Interviewer: The target is adenosylcobinamide kinase from Eubacteriales, or possibly one domain of it: MVKSNDVDTAEEKVQRKNHDINNSGRKSAEEKTMILITGGAFQGKSEMAKQLYFAQENGKEPLILEGKTEEMELLKKADIILHFHLWIRSLLEEGKDPYAMTEQLLKANPRVLITMNQMGCGIVPMDAFDRKYRETVGRIGCLLAKQAQEAYLVNCGIAKRLK

The starting minibinder is: GEEEEEELFRKLEEKMSKVTFKLGKSKDLEEFEENFKAFLELREKLKPLLDEDSRISLKKLYEVFKHKEKALKKKQ

Designer: All structures and binding effects here are computed predictions, and nothing has been measured.

Interviewer: The first step is p.Leu58Phe, in the binder's third helix, where leucine packs against the target's Phe42. What happens?

Designer: The modelled interface deteriorates. Phe58 still meets Phe42, but binder Lys18 loses contact with target Glu47. The ring may be too bulky for this spot. Leucine stays.

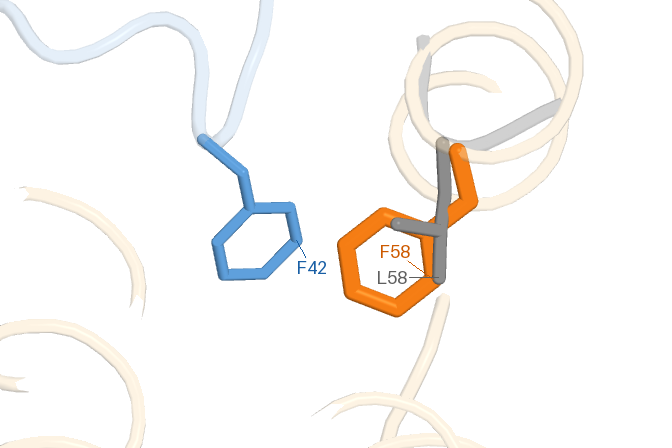
The edit p.Leu58Phe beside target Phe42, with the old side chain gray, the new one orange and target residues blue. Here and below, any dashes link polar atoms that lie close in one sampled model; only those that persist from model to model count as bonds in the text.

Interviewer: In the same helix, Glu52 has no steady contact with the target. What does p.Glu52Lys do?

Designer: The design is predicted to bind more weakly. Lysine finds no steady partner either, so contacts don't explain it, though the charge reversal might matter.

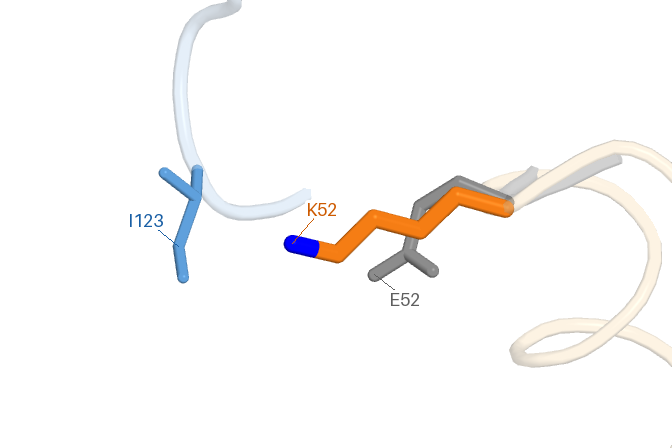
The edit p.Glu52Lys, shown with target Ile123.

Interviewer: How about p.Phe9Leu, in the first helix? That ring rests on the target's Phe42.

Designer: Predicted binding is about the same. Leu9 has no steady target contact, which suggests the ring's contribution is modest. Without a gain, the edit is not kept.

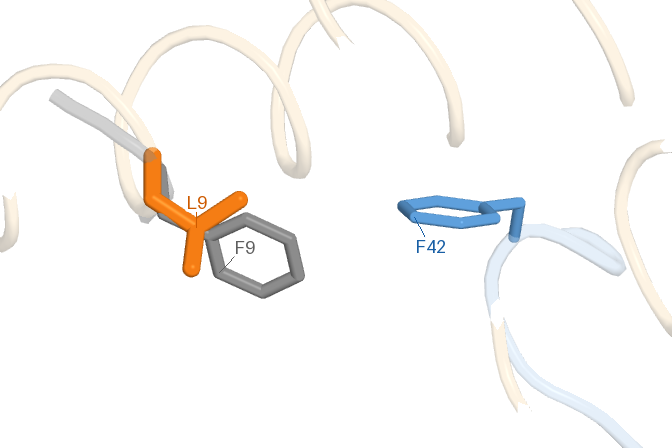
The edit p.Phe9Leu, shown with target Phe42.

Interviewer: One turn along, binder Arg10 lies against target Glu66. What comes of p.Arg10Tyr?

Designer: The modelled interface holds level. Tyrosine packs on the target's His83 and Leu86 instead, and binder Ile56 picks up target Cys121. The new contacts seem only to offset the old, so arginine remains.

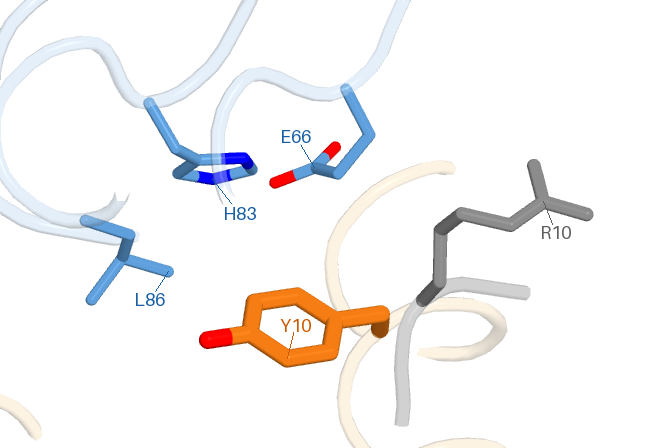
The edit p.Arg10Tyr with target Glu66, His83 and Leu86.

Interviewer: Leu46, in the binder's second helix, also touches target Phe42. What about p.Leu46Ile?

Designer: That is predicted to bind more weakly. Isoleucine keeps the contact, but binder Leu61 slips off target Gln43. Leucine's particular shape probably helps settle the neighboring side chains.

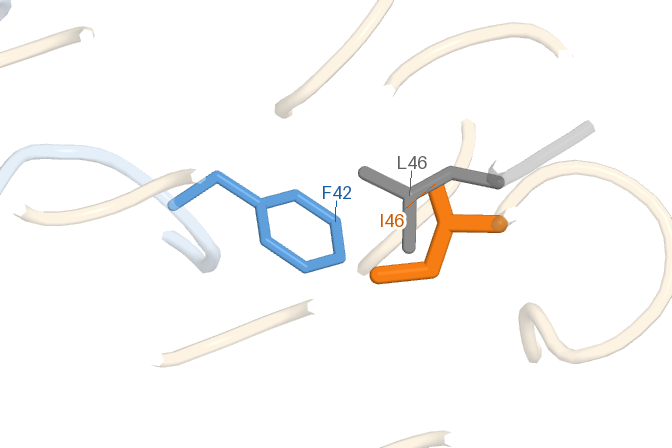
The edit p.Leu46Ile beside target Phe42.

Interviewer: Then p.Ser54Glu, in the third helix, replaces a serine that sits against the target's Phe42.

Designer: The modelled interface improves, making this the best design so far. Glu54 packs on target Ala41 as well as Phe42, and binder Lys18 no longer sits near the like charge of target Lys50. No salt bridge appears at Glu54, so its longer reach may be what helps.

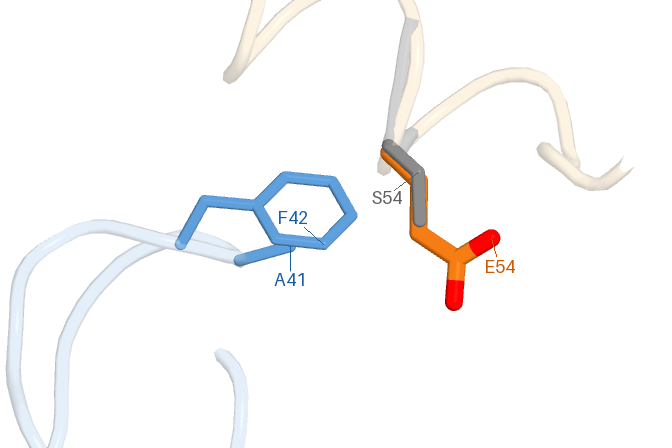
The edit p.Ser54Glu with target Ala41 and Phe42.

Interviewer: With Glu54 in place, what does p.Ser57Ala do? This serine packs on target Gly40 and Ala41, and hydrogen-bonds to Gln43 and the backbone of Ala41.

Designer: The binder is expected to bind more weakly. Alanine only grazes Ala41, the hydrogen bonds go, and binder Glu54 loses Ala41 too. The serine hydroxyl likely anchors the helix to this target loop.

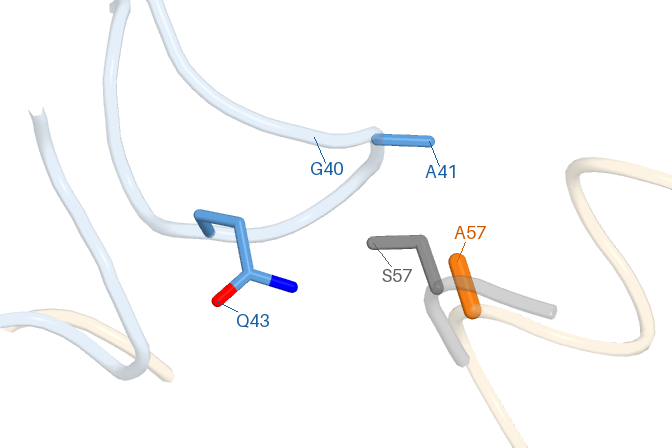
The edit p.Ser57Ala with target Gly40, Ala41 and Gln43.

Interviewer: A turn further on, binder Leu61 nestles against target Phe42, Gln43 and Cys156. How does p.Leu61Phe fare?

Designer: The modelled interface deteriorates sharply. The binder can no longer be placed with confidence, so there are no reliable contacts to describe. My inference is that the space cannot hold an aromatic ring.

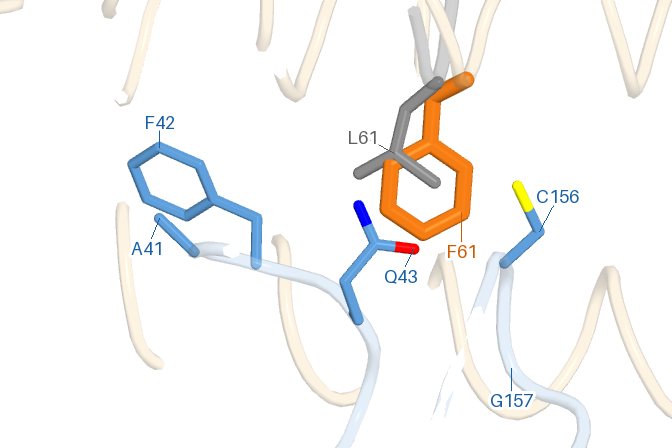
The edit p.Leu61Phe with target Phe42, Gln43, Cys156 and nearby residues.

Interviewer: Back at binder Arg10, which leans on target Glu66, what does p.Arg10Lys change?

Designer: Little, as far as predicted binding goes. Lysine just brushes Glu66, and the salt bridge from binder Glu14 to target Lys50 disappears. Position 10 looks tolerant, and arginine stays.

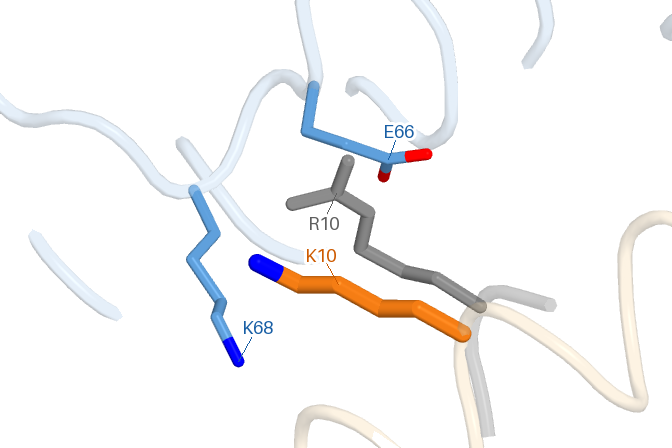
The edit p.Arg10Lys with target Glu66 and Lys68.

Interviewer: Phe65, late in the binder's third helix, packs on target Cys156. What follows from p.Phe65Gln?

Designer: The modelled interface is essentially as good as before. Glutamine hardly reaches Cys156, while target Gln43 gains a backbone hydrogen bond with binder Ser57 and loses contact with binder Leu61. The ring appears dispensable, but replacing it earns nothing, so it remains.

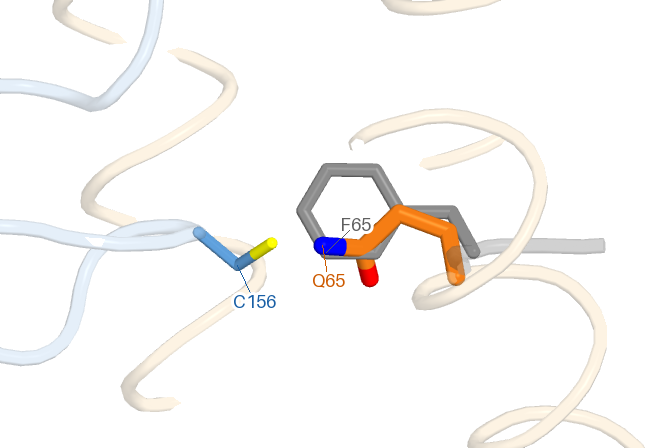
The edit p.Phe65Gln beside target Cys156.

Interviewer: And p.Leu46Glu, which puts a charge where leucine meets the target's Phe42?

Designer: Weaker binding is predicted. Glutamate still touches Phe42. Elsewhere, binder Ser17 bonds to the backbone of target Ser46 and binder Glu52 reaches target Ile123, but binder Lys18 is again near target Lys50. Taken with isoleucine, this suggests the site wants both leucine's shape and its nonpolar surface.

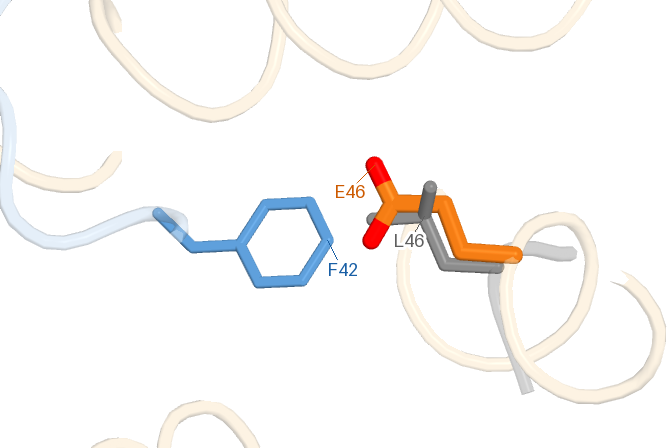
The edit p.Leu46Glu beside target Phe42.

Interviewer: Met16 reaches target Phe42 from the binder's first helix. What is the effect of p.Met16Ser?

Designer: The modelled interface deteriorates. Serine scarcely contacts the ring, and binder Leu61 loses target Gln43. Shortening the side chain probably leaves a gap in the nonpolar lining around Phe42.

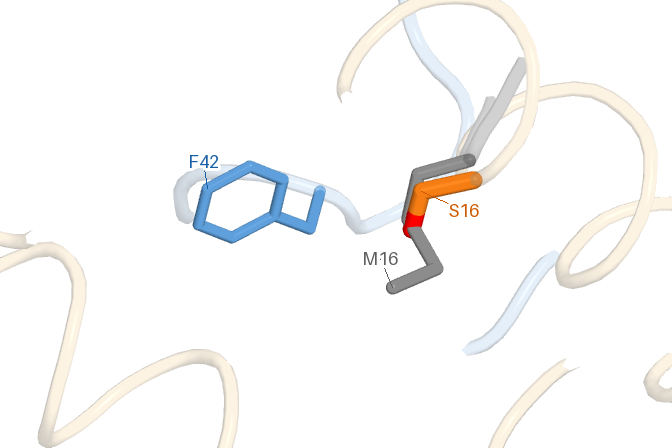
The edit p.Met16Ser beside target Phe42.

Interviewer: What about p.Glu52Asp, at the binder position with no steady target partner?

Designer: Predicted binding is practically unchanged, so Glu52 stays. Aspartate makes no lasting contact either. Since it is tolerated and lysine is not, charge may matter more than length here.

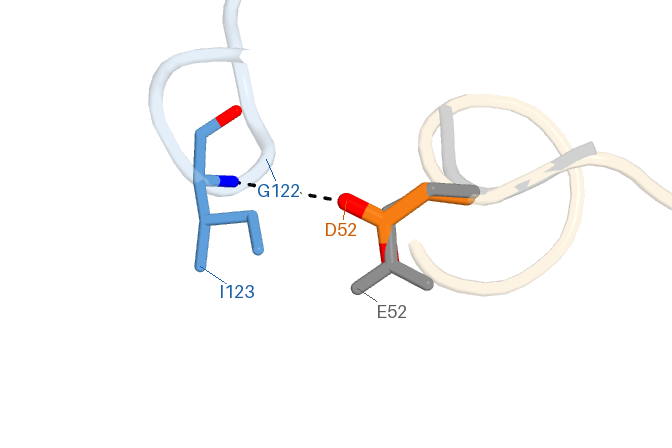
The edit p.Glu52Asp with target Gly122 and Ile123.

Interviewer: Now p.Leu61Ile, at the leucine touching the target's Phe42, Gln43 and Cys156.

Designer: This is predicted to bind more tightly and becomes the best design so far. Isoleucine keeps the same partners, and binder Ile56 gains target Cys121. Binder Glu13 stops packing on target His83, though their hydrogen bond persists, and binder Ser17 loses its bond to target Ser46. The contacts don't clearly explain the gain. Perhaps different branching at the same size fits more snugly.

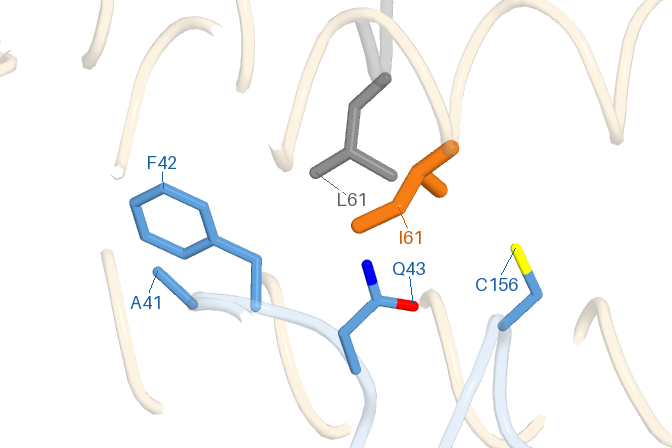
The edit p.Leu61Ile with target Ala41, Phe42, Gln43 and Cys156.

Interviewer: Carrying Glu54 and Ile61 forward, what does p.Val64His do? The valine lies on target Cys156.

Designer: The modelled interface neither gains nor loses much. Histidine packs on Cys156 while binder Ile61 comes off it, so one contact may simply replace another. Valine is retained.

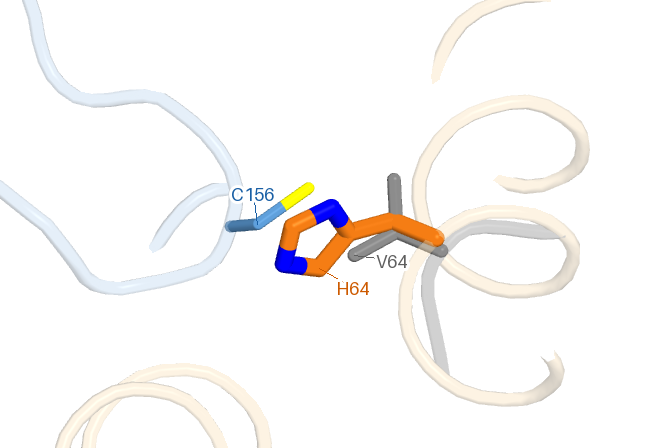
The edit p.Val64His beside target Cys156.

Interviewer: Gly24, in the binder's first helix, only skims target Cys156 and Ile158. What happens with p.Gly24Trp?

Designer: The design is predicted to bind far more weakly. Tryptophan does pack on target Cys156, Gly157 and Ile158, binder Glu13 packs on target His83 again, and binder Asp53 bonds to the backbone of target Gly122. But binder Thr20 stops packing on target Phe42 and Gln43, and binder Lys18 leaves target Glu47. The large ring likely wedges the helix away from more valuable contacts.

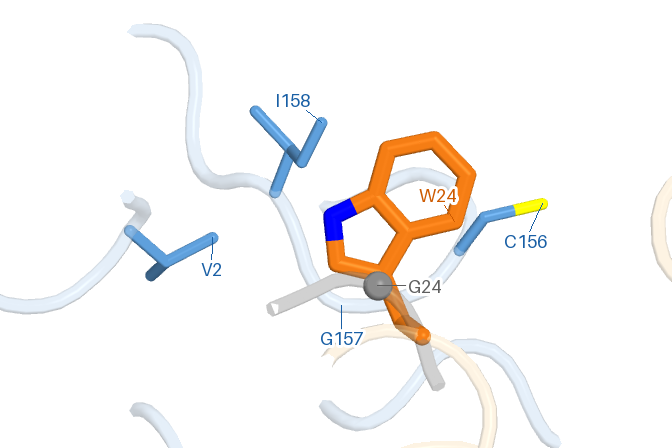
The edit p.Gly24Trp with target Val2, Cys156, Gly157 and Ile158.

Interviewer: How does p.Ile61Asn turn out, given that isoleucine packs on target Phe42, Gln43 and Cys156?

Designer: The modelled interface deteriorates. Asparagine keeps Cys156 and hydrogen-bonds to Gln43 and the Phe42 backbone, and binder Ser17 gains bonds to target Ser46 and Glu47. However, binder Thr20 loses its packing and hydrogen bond with Phe42, and binder Asp53 loses its bond to the backbone of target Cys121. Asparagine may compete with Thr20 while giving up nonpolar packing. Across the variants, a medium-sized aliphatic side chain seems to suit position 61.

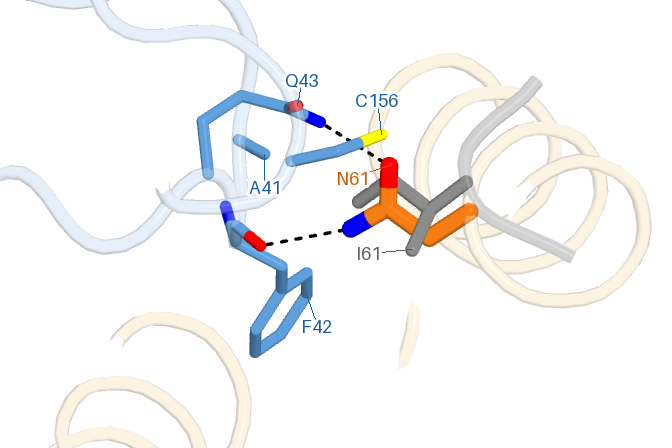
The edit p.Ile61Asn with target Ala41, Phe42, Gln43 and Cys156.

Interviewer: Binder Thr20 itself bonds to the backbone of target Phe42 and packs on Phe42, Gln43 and Cys156. What about p.Thr20Asn?

Designer: It is expected to bind more weakly. Asparagine preserves the hydrogen bond but loses the packing, and renewed packing of binder Glu13 on target His83 doesn't compensate. Threonine probably fits because it offers a methyl group alongside its hydroxyl.

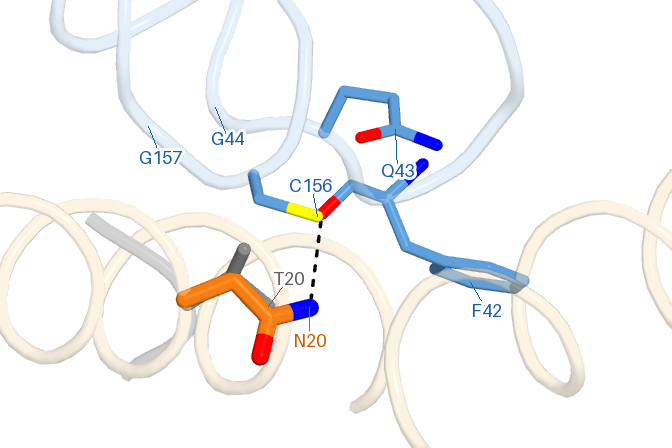
The edit p.Thr20Asn with target Phe42, Gln43, Cys156 and nearby residues.

Interviewer: Glu13, in the same helix, packs on target Phe42 and hydrogen-bonds to target His83. What does p.Glu13Leu give?

Designer: A large deterioration in the modelled interface. Leucine still touches Phe42 but cannot bond to His83. Also gone are binder Glu6's salt bridge with target Lys68, binder Phe9's packing on Phe42, and binder Asp53's bond to target Cys121. The link to His83 may hold this end of the helix in position.

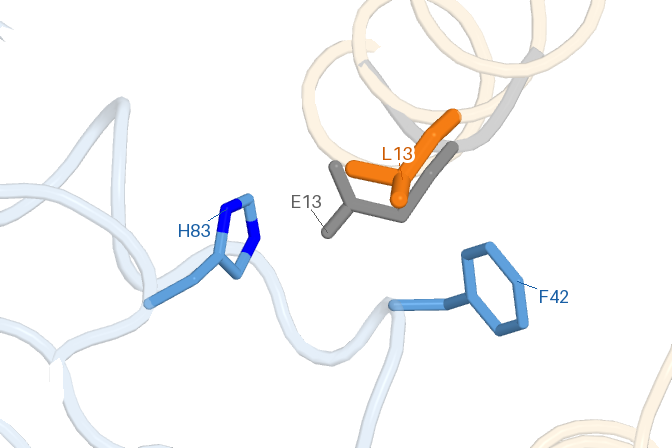
The edit p.Glu13Leu with target Phe42 and His83.

Interviewer: Which design comes out best overall?

Designer: The one combining p.Ser54Glu and p.Leu61Ile. It is predicted to bind far more tightly than the starting design, and its interface is modelled with confidence.

Its sequence is: GEEEEEELFRKLEEKMSKVTFKLGKSKDLEEFEENFKAFLELREKLKPLLDEDERISLKKIYEVFKHKEKALKKKQ

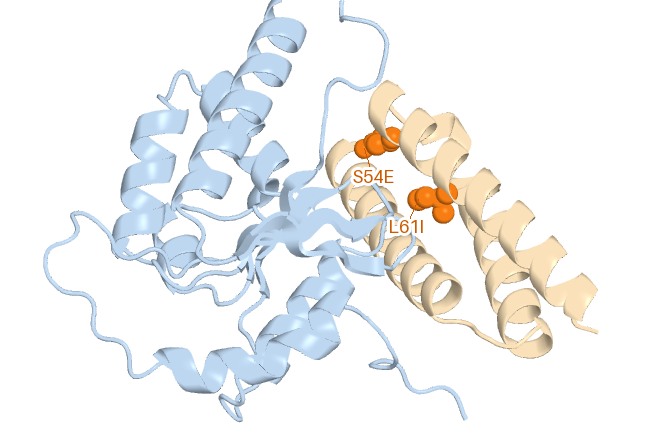
The whole final complex, with the target pale blue, the binder pale orange and the side chains that differ from the start as orange spheres.

Interviewer: So what does this target want from a binder?

Designer: The predictions favor a close-fitting, mostly nonpolar pocket around the target's Phe42, lined by binder Met16, Leu46, Leu58 and Ile61, with Glu54 reaching across to target Ala41. They also favor polar anchors on the binder: Glu13 for target His83, Thr20 for both packing and a backbone bond at Phe42, and Ser57 for target Ala41 and Gln43. Binder positions 9, 10, 64 and 65 tolerate the replacements tried.

They disfavor bulky rings at binder positions 24, 58 and 61, the polar replacements tried at 16, 46 and 61, lysine at 52, and removing an anchor's hydrogen-bonding group. Even isoleucine for leucine depends on the site, helping predicted binding at 61 and hurting it at 46. In these models, new contacts count for little when they disturb the fit around the target's Phe42.